A phenylalanine exposed on a β-strand marked this site, surrounded by tyrosines and flanked by loops rich in basic side chains. It belonged to the target, an F-box domain-containing protein from Caenorhabditis.

Target sequence: MSDSNSFPFLKLPFLIIQNVVHHMSCTEITELSLCSRRSKRIVQSVRCPEPAYIKIYLHRKNMSIYIMNKDRAQCSFWTVAMRRENDPFKYRVYTIGGVDVRIAKIHECGFQIEAVENPEKPMKLVVDHLKDVFKLPLEVVLMPDKIKDFLRFIPIFPVCKTLLLNGAEAITKEELQYIKDNVVVEYLFDCSIPIN

The binder was a 118-residue nanobody, numbered here sequentially rather than by an antibody scheme.

Starting sequence: ELQLVESGGGLVQAGGSLTVSCAASGFTFSDYYMHWSRQAPGKERELVATIFVPGFTFYADTVKGRFTISRDNAKNTLYLQMNSLKPEDTAMYYCARSDDGSFYPAYWGQGTQVTVSG

This is the structural model for those sequences.
């Protein structure tokens, strides 16, 4: 790896920076957006043509975020993992919304967020960051089966275009009402879960 | 009691095709990311392909466009269709299940050998 940190990309004339950003992949734009407040503002100023929406998938074994194109193919993905002693990934610390978040690049198109106790908190910070950078609608799949205190994830998506609420185990009327009170669904709310 | 049993490996000519499969038991198959990894002699194990719970897929650049990962949740079976095989694809191919709530491939089968001649 060439570790030439002396090249001052962000000192170039703004129009040159915009042209470079316009040709970057979704993953490269994401990486640049995490480097500093200035780099985030620069990528926010350039429309990225491929991404069309952000998909959030909430399942006991799979808390994930996908940046999707119009053909429903993923441009990049994010996973959330609880901290483990023998985790092989190399995490770096990024400051998002004034909070330090540990993130590893785990694949050419993929990132993993490390959580200590509360996975919903760093997940929210990353979702908010991606919404700011790409300005895309959210599509959410929530499968609350075996998610402890699943309502703690609701603040991640206070506004979304679609919400699919699905699962085999019932939720209570109070839990459903909480979701209806705290989430604005702009286009489609598909509730396929049993209600007690 | 978790078991991952690979099969379908063998000798194939360069440019040929082969499908390997992995029978899974002892866990709720549909809840997990599933991976194919491979290890050539003297090299580290390499992640080849992943299929996510919602069915999205990702591939290593070295196999993109040639290999297809798929799963059949009703049969608890993971597949890797390998087309346009090259001698550098020669390796032991391992099925893996992710750890809980992680991308990391934590539980492994014993592997099936794929050898590409020519």
């Amino acid at each position: 790896m060439s570790d030439s940190n002396s090249f001052p990309f962000l000192k170039l004339p703004f129009l040159i920076i915009q042209n470079v950003v316009h040709h970057m992949s979704c993953t490269e734009i994401t990486e640049l957006s995490l480097c500093s407040r200035r780099s985030k503002r620069i990528v926010q100023s350039v429309r990225c043509p491929e991404p069309a929406y952000i998909k959030i998938y909430l399942h006991r074994k799979n808390m994930s975020i996908y940046i999707m194109n119009k053909d429903r193919a993923q441009c990049s993905f994010w996973t959330v993992a609880m901290r483990r002693e023998n985790d092989p990934f190399k995490y770096r610390v990024y400051t998002i919304g004034g909070v330090d978040v540990r993130i590893a690049k785990i694949h050419e198109c993929g990132f993993q967020i490390e959580a200590v106790e509360n996975p919903e908190k760093p997940m929210k910070l990353v979702v908010d960051h991606l919404k700011d950078v790409f300005k895309l609608p959210l599509e959410v799949v929530l499968m609350p089966d075996k998610i402890k205190d699943f309502l703690r994830f609701i603040p991640i998506f206070p506004v979304c275009k679609t919400l699919l609420l699905n699962g085999a185990e019932a939720i209570t009327k109070e839990e459903l009402q909480y979701i209806k009170d705290n989430v604005v669904v702009e286009y489609l709310f598909d509730c396929s879960i049993p209600i007690n | 009691e978790l078991q991952l049993v690979e099969s379908g490996g063998g000798l194939v000519q360069a440019g040929g095709s082969l499908t390997v499969s992995c029978a899974a038991s002892g866990f709720t198959f549909s809840d997990y990311y599933m991976h194919w990894s491979r290890q050539a002699p003297g090299k580290e194990r390499e992640l080849v392909a992943t299929i996510f719970v919602p069915g999205f897929t990702f591939y290593a650049d070295t196999v993109k466009g040639r290999f297809t990962i798929s799963r059949d949740n009703a049969k608890n079976t993971l597949y890797l269709q390998m087309n346009s095989l090259k001698p550098e694809d020669t390796a032991m191919y391992y099925c893996a299940r992710s750890d809980d709530g992680s991308f990391y491939p934590a539980y492994w089968g014993q592997g099936t050998q794929v050898t590409v001649s020519g």

All structures and binding changes were computed, not measured. At the start, that phenylalanine, target Phe77, met binder Phe52 and Phe58 from the CDR2 loop and Phe103 from CDR3. Each candidate was made from the current lead, the best design up to that point.

## Candidate 1: CDR2 and CDR3

With p.Val53Glu and p.Phe103Tyr, predicted binding was far looser than for the starting design. Val53 had rested against target Tyr57 and Asn62, and Phe103 against target Phe77 and Ile106. The variant could not be placed reliably on the target, so no new contacts explained the result. Neither edit was kept.

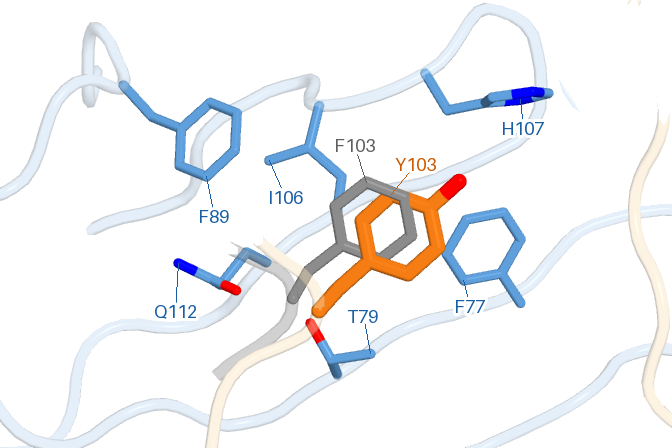
The p.Phe103Tyr edit, old side chain gray and new orange, with target residues including Phe77, Phe89 and Ile106 in blue. In every panel, a dashed line is a polar contact in that particular model; the text counts only contacts that most of the models share.

## Candidate 2: CDR1 and CDR2

Together, p.Tyr33Phe, p.Phe52Met and p.Val53Glu made the binder superior to the current lead in predicted binding. Phe33 stayed against target Asn62 and Thr79, without tyrosine's hydrogen bond to Asn62. Flexible, nonpolar Met52 preserved contact with target Tyr66 and Phe77, while Glu53 kept target Tyr57 and exchanged Asn62 for Tyr66. No single edit could be credited, and all three were carried forward.

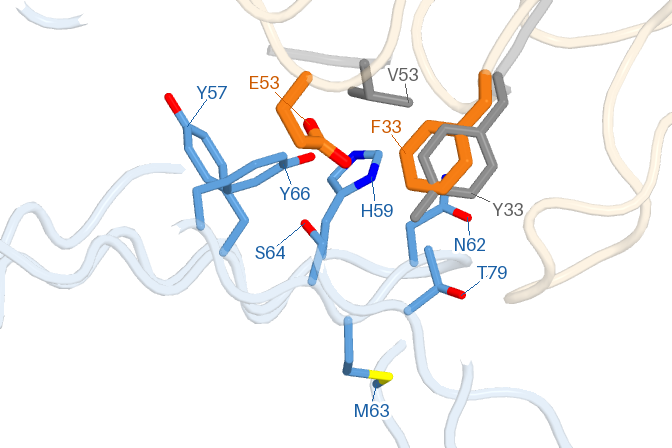
The p.Tyr33Phe and p.Val53Glu edits near target Tyr57, Asn62, Tyr66 and Thr79.

## Candidate 3: positions 57 and 103

The variant with p.Thr57Ser and p.Phe103Tyr was predicted to bind more strongly than the current lead. Position 57 lost its backbone hydrogen bond to target Gln74. Tyr103 retained the old contacts, including a backbone hydrogen bond to target Gln112, and also reached target Phe89, possibly extending the aromatic cluster. Binder Tyr59 and Gly101 gained backbone hydrogen bonds to target His107 and Asn62, respectively.

Both edits were kept. The lead now contained the pair that had fared badly in candidate 1, suggesting that their effect depended on the surrounding sequence.

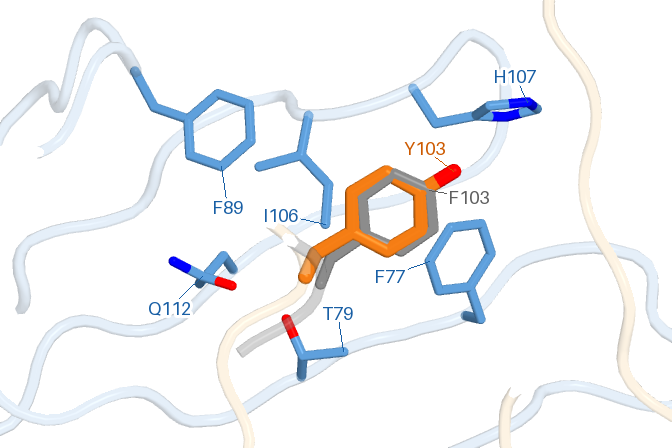
The p.Phe103Tyr edit among target Phe77, Phe89, Ile106 and Gln112.

## Candidate 4: glutamine at 56

For p.Phe56Gln, predicted affinity declined from the current lead. The ring had lain against target Tyr66, Met68 and Gln74, whereas glutamine reached only Tyr66. A polar amide probably covered this largely nonpolar patch less well, and Phe56 stayed.

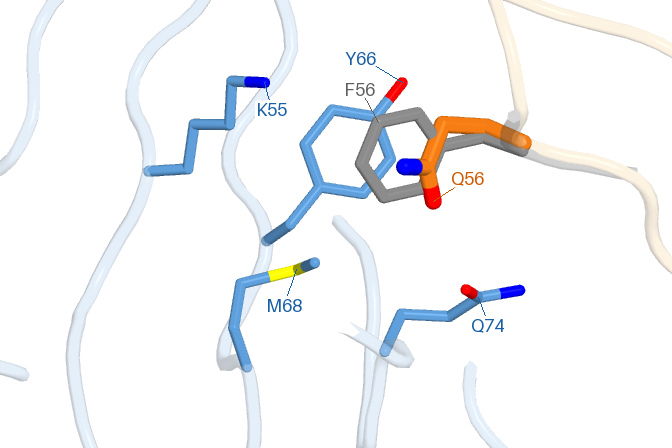
The p.Phe56Gln edit beside target Tyr66, Met68 and Gln74.

## Candidate 5: glycine at 104

Checked in silico, p.Tyr104Gly looked like a large downgrade. Tyr104 had covered target Pro88 and Phe89, and without it no dependable complex emerged. Glycine removed the ring and may also have made CDR3 too flexible. The edit was dropped.

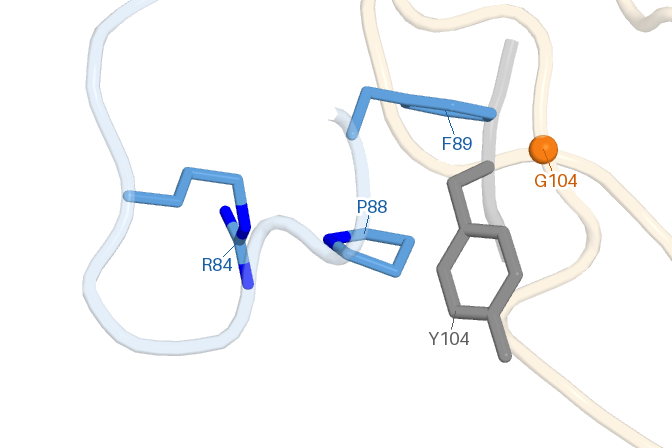
The p.Tyr104Gly edit near target Arg84, Pro88 and Phe89.

## Candidate 6: leucine at 56

Judged against the current lead, the p.Phe56Leu variant's modelled hold was far looser. Like glutamine, leucine kept target Tyr66 but lost Met68 and Gln74. Farther away, binder Asp31 lost contacts with target Arg60, Asn62 and Lys146. Hydrophobicity alone seemed insufficient, and the broad, flat ring was retained.

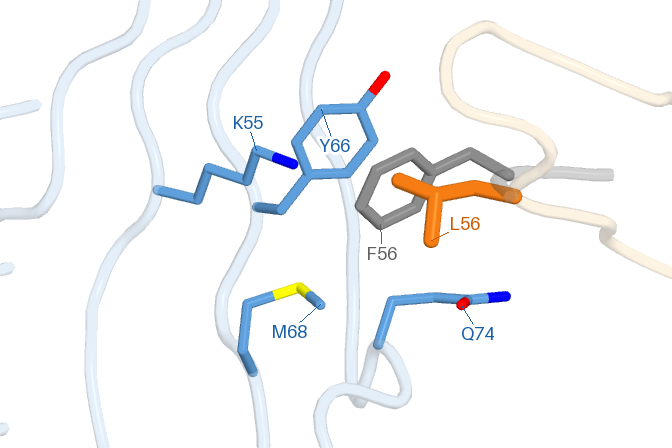
The p.Phe56Leu edit beside target Tyr66, Met68 and Gln74.

## Candidate 7: glutamine at 57

With p.Ser57Gln, binding was expected to be looser than for the current lead. Serine had only grazed target Gln74, while Gln57 made a backbone hydrogen bond to it. That gain did not explain the decline. Ser57 stayed.

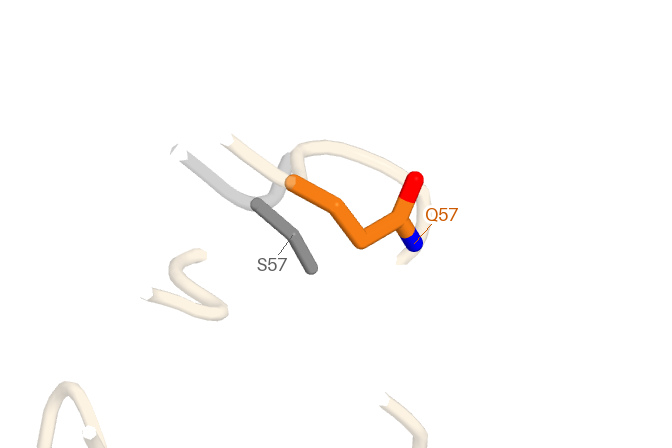
The p.Ser57Gln edit, with no target residue near enough to be drawn.

## Candidate 8: CDR1 and CDR3

In terms of predicted binding, p.Phe33Asn with p.Ser102Leu made the binder far inferior to the current lead. Phe33 had leaned on target Asn62, and Ser102 had hydrogen-bonded to target Gln112. Losing either the ring or the small hydroxyl side chain might have mattered, but there was no trustworthy structure to examine. Both edits were discarded.

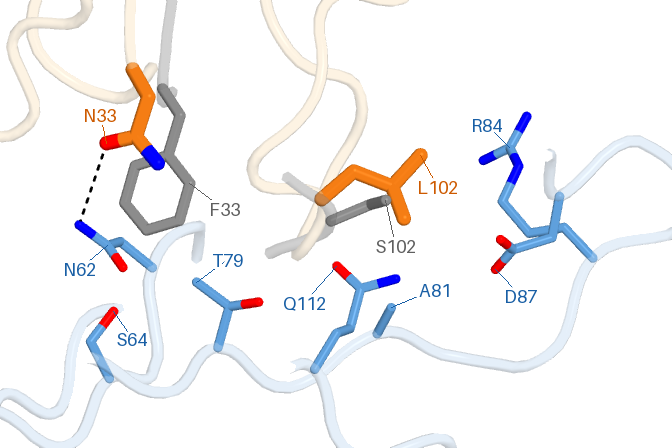
The p.Ser102Leu and p.Phe33Asn edits near target Asn62, Thr79 and Gln112.

## Candidate 9: alanine at 58

The p.Phe58Ala variant was computed to bind more strongly than the current lead. Alanine still touched target Phe77 and His107, but gave up Tyr66 and Gln74. Binder Ser57 gained a backbone hydrogen bond to target Gln74, and binder Phe33 replaced Met52 against target Thr79. Removing a bulky ring perhaps let its neighbours settle more comfortably. This became the current lead.

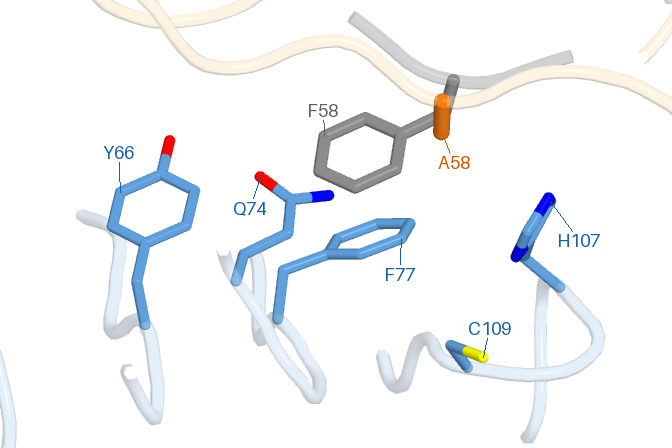
The p.Phe58Ala edit among target Tyr66, Gln74, Phe77 and His107.

## Candidate 10: aspartate at 101

For p.Gly101Asp, predicted affinity fell steeply from the current lead. Gly101 had made a backbone hydrogen bond to target Asn62, and the variant found no convincing placement. The loop may have needed glycine's small size or backbone freedom. Gly101 remained.

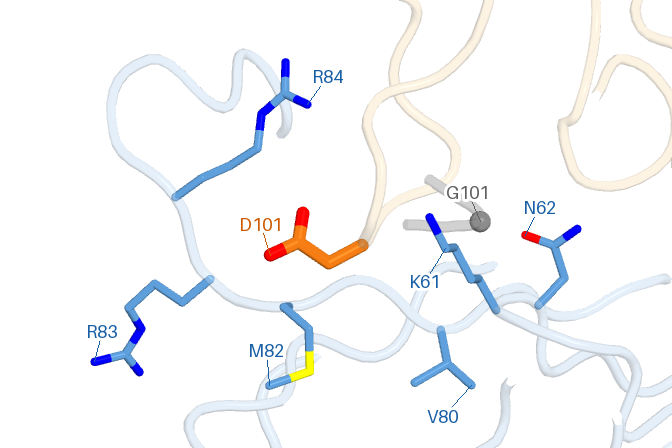
The p.Gly101Asp variant laid onto the earlier design's pose, near target Lys61, Asn62 and Arg84.

## Candidate 11: all three loops

Checked in silico, p.Tyr32Asp, p.Pro54Val and p.Ser102Glu together looked like a major downgrade. The original residues had scarcely met the target. Now Asp32 and Glu102 formed salt bridges with target Lys61 and Arg84, respectively, and Val54 pressed against target Tyr57.

However, binder Asp31 lost its salt bridge to target Arg60, and binder Glu53 traded its hydrogen bond to target His59 for bonds to Ser64 and Tyr66. These shifts, or the cost of stripping water from new charges, may have outweighed the gains. None of the edits was kept.

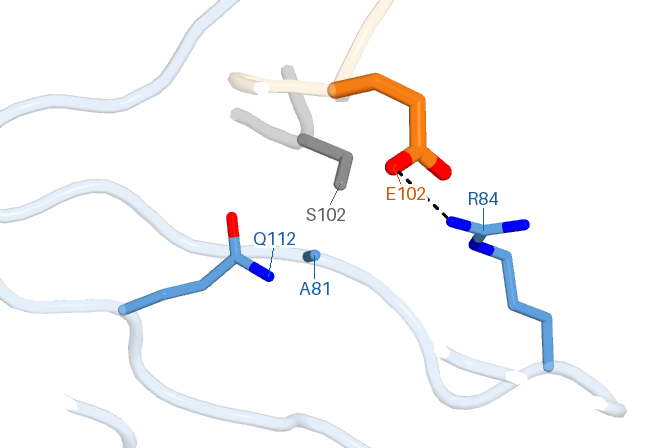
The p.Ser102Glu edit near target Ala81, Arg84 and Gln112.

## Candidate 12: valine at 53

Judged against the current lead, the p.Glu53Val reversion had a looser predicted hold. Valine preserved packing with target Tyr57 and Tyr66 but lost His59, to which glutamate had hydrogen-bonded. This isolated edit suggested that glutamate's reach and polar tip were useful, and Glu53 stayed.

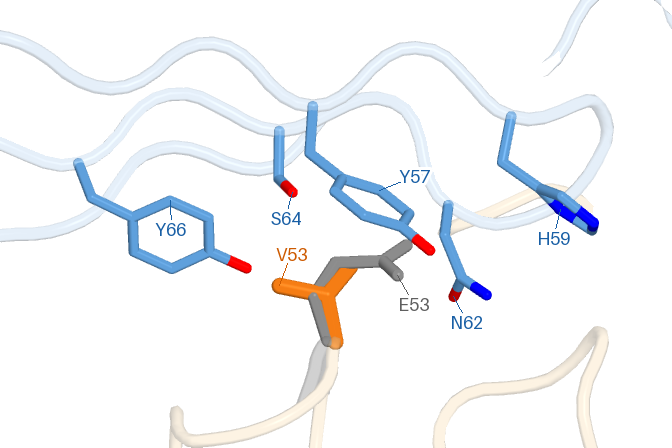
The p.Glu53Val edit beside target Tyr57, His59 and Tyr66.

## Candidate 13: positions 52 and 106

With p.Met52Val and p.Ala106Tyr, modelled binding was much looser than for the current lead. Met52 had spanned target Tyr66 and Phe77, while Ala106 had just brushed target Arg84. Valine may have been too short or tyrosine too bulky, but no reliable complex was available to tell. Both were dropped.

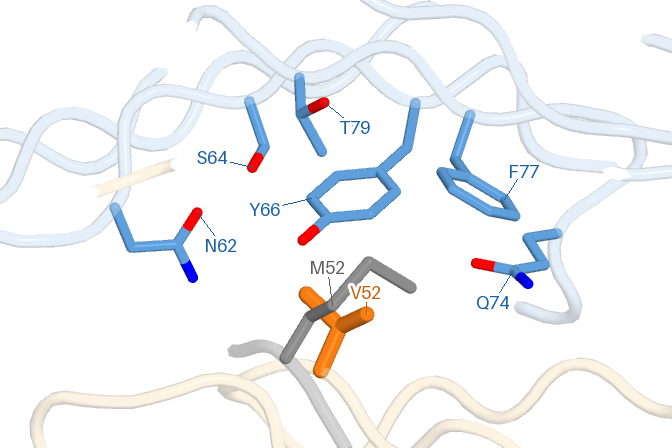
The p.Met52Val edit near target Tyr66, Phe77 and Thr79.

## Candidate 14: consecutive CDR3 residues

Together, p.Ser102Asn, p.Tyr103Asp and p.Tyr104Gly left the binder far inferior to the current lead in predicted binding. Ser102 had made only glancing contacts, but the tyrosines had covered target Phe77, Pro88, Phe89 and Ile106. The variant's placement was uncertain, and it was rejected. Since p.Tyr104Gly had been damaging alone, little could be inferred about the other edits.

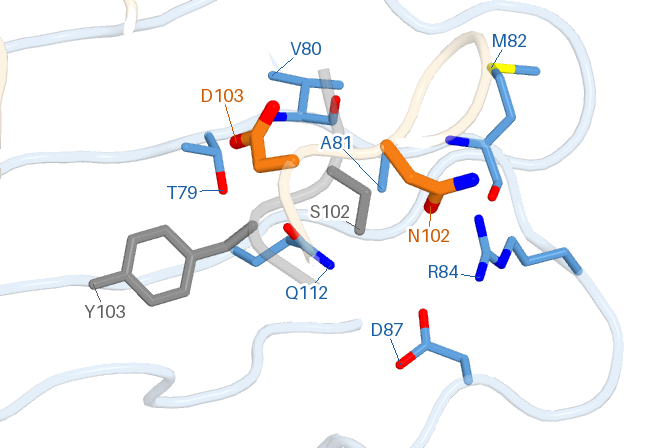
The p.Tyr103Asp and p.Ser102Asn edits laid onto the earlier design's pose, near target Thr79, Arg84 and Gln112.

## Candidate 15: positions 52, 53 and 104

The variant combining p.Met52Phe, p.Glu53Val and p.Tyr104Gly was predicted to bind far less strongly than the current lead. It yielded no credible arrangement on the target. The first two edits restored starting residues facing target Tyr57, Tyr66 and Phe77, while the third again removed the ring covering target Pro88 and Phe89. That removal was a plausible cause, though not isolated here. The lead was unchanged.

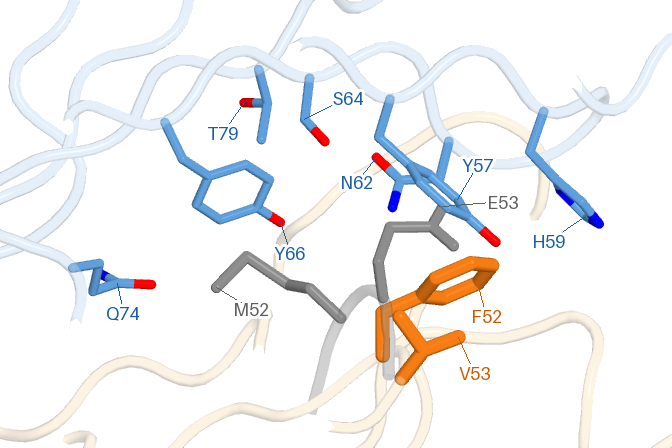
The p.Met52Phe and p.Glu53Val edits near target Tyr57, His59 and Tyr66.

## Candidate 16: lysine at 57

For p.Ser57Lys, computed affinity declined from the current lead. The backbone hydrogen bond to target Gln74 persisted, but binder Phe56 lost target Tyr57, and binder Glu53 exchanged packing against target Tyr66 for a backbone hydrogen bond. As with glutamine, a long side chain may have unsettled its neighbours. Ser57 was retained.

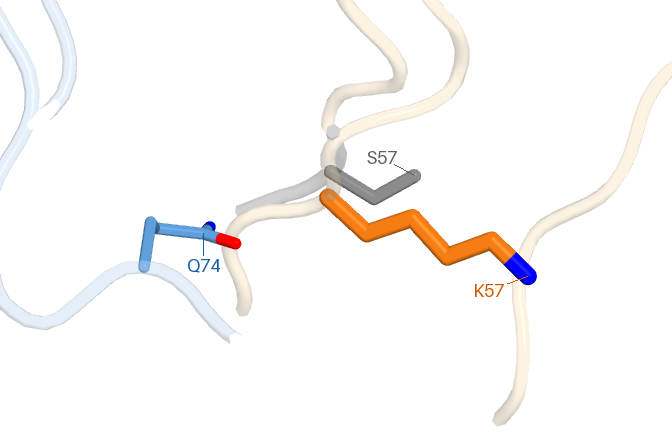
The p.Ser57Lys edit beside target Gln74.

## What the target wanted

Candidate 9 was the best overall, with a confidently modelled interface and far better predicted binding than the start. It carried p.Tyr33Phe, p.Phe52Met, p.Val53Glu, p.Thr57Ser, p.Phe58Ala and p.Phe103Tyr.

Final sequence: ELQLVESGGGLVQAGGSLTVSCAASGFTFSDYFMHWSRQAPGKERELVATIMEPGFSAYADTVKGRFTISRDNAKNTLYLQMNSLKPEDTAMYYCARSDDGSYYPAYWGQGTQVTVSG

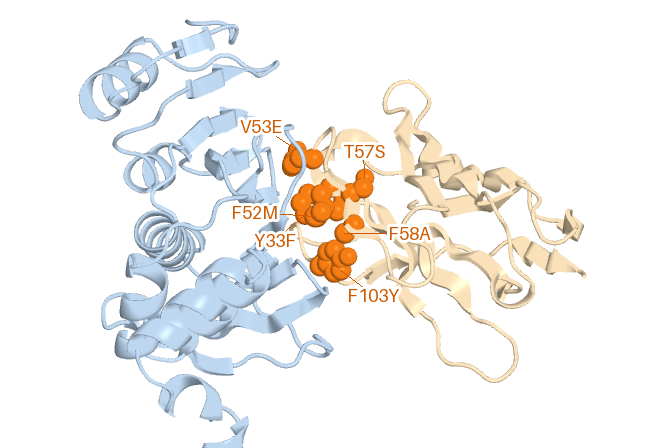
The final complex, target pale blue and binder pale orange, with side chains that differ from the start as orange spheres.

The predictions favored aromatic rings over the target's nonpolar patches: binder Phe56 on target Tyr66 and Met68, Tyr103 on target Phe77, Phe89 and Ile106, and Tyr104 on target Pro88 and Phe89. Binder Phe33 and Met52 added nonpolar side chains, although, like Tyr103, neither was tested alone. Polar contacts completed the interface, with binder Glu53 reaching target His59, Asp31 pairing with target Arg60 and Lys146, and Asp99 with target Arg84.

Elsewhere the predictions favored small binder residues, namely Ser57, Ala58 and Gly101. They disfavored removing the rings at 56 or 104, placing long side chains at 57, returning to valine at 53 and putting aspartate at 101. Despite the target's basic loops, neither candidate that added acidic residues beside them improved predicted binding.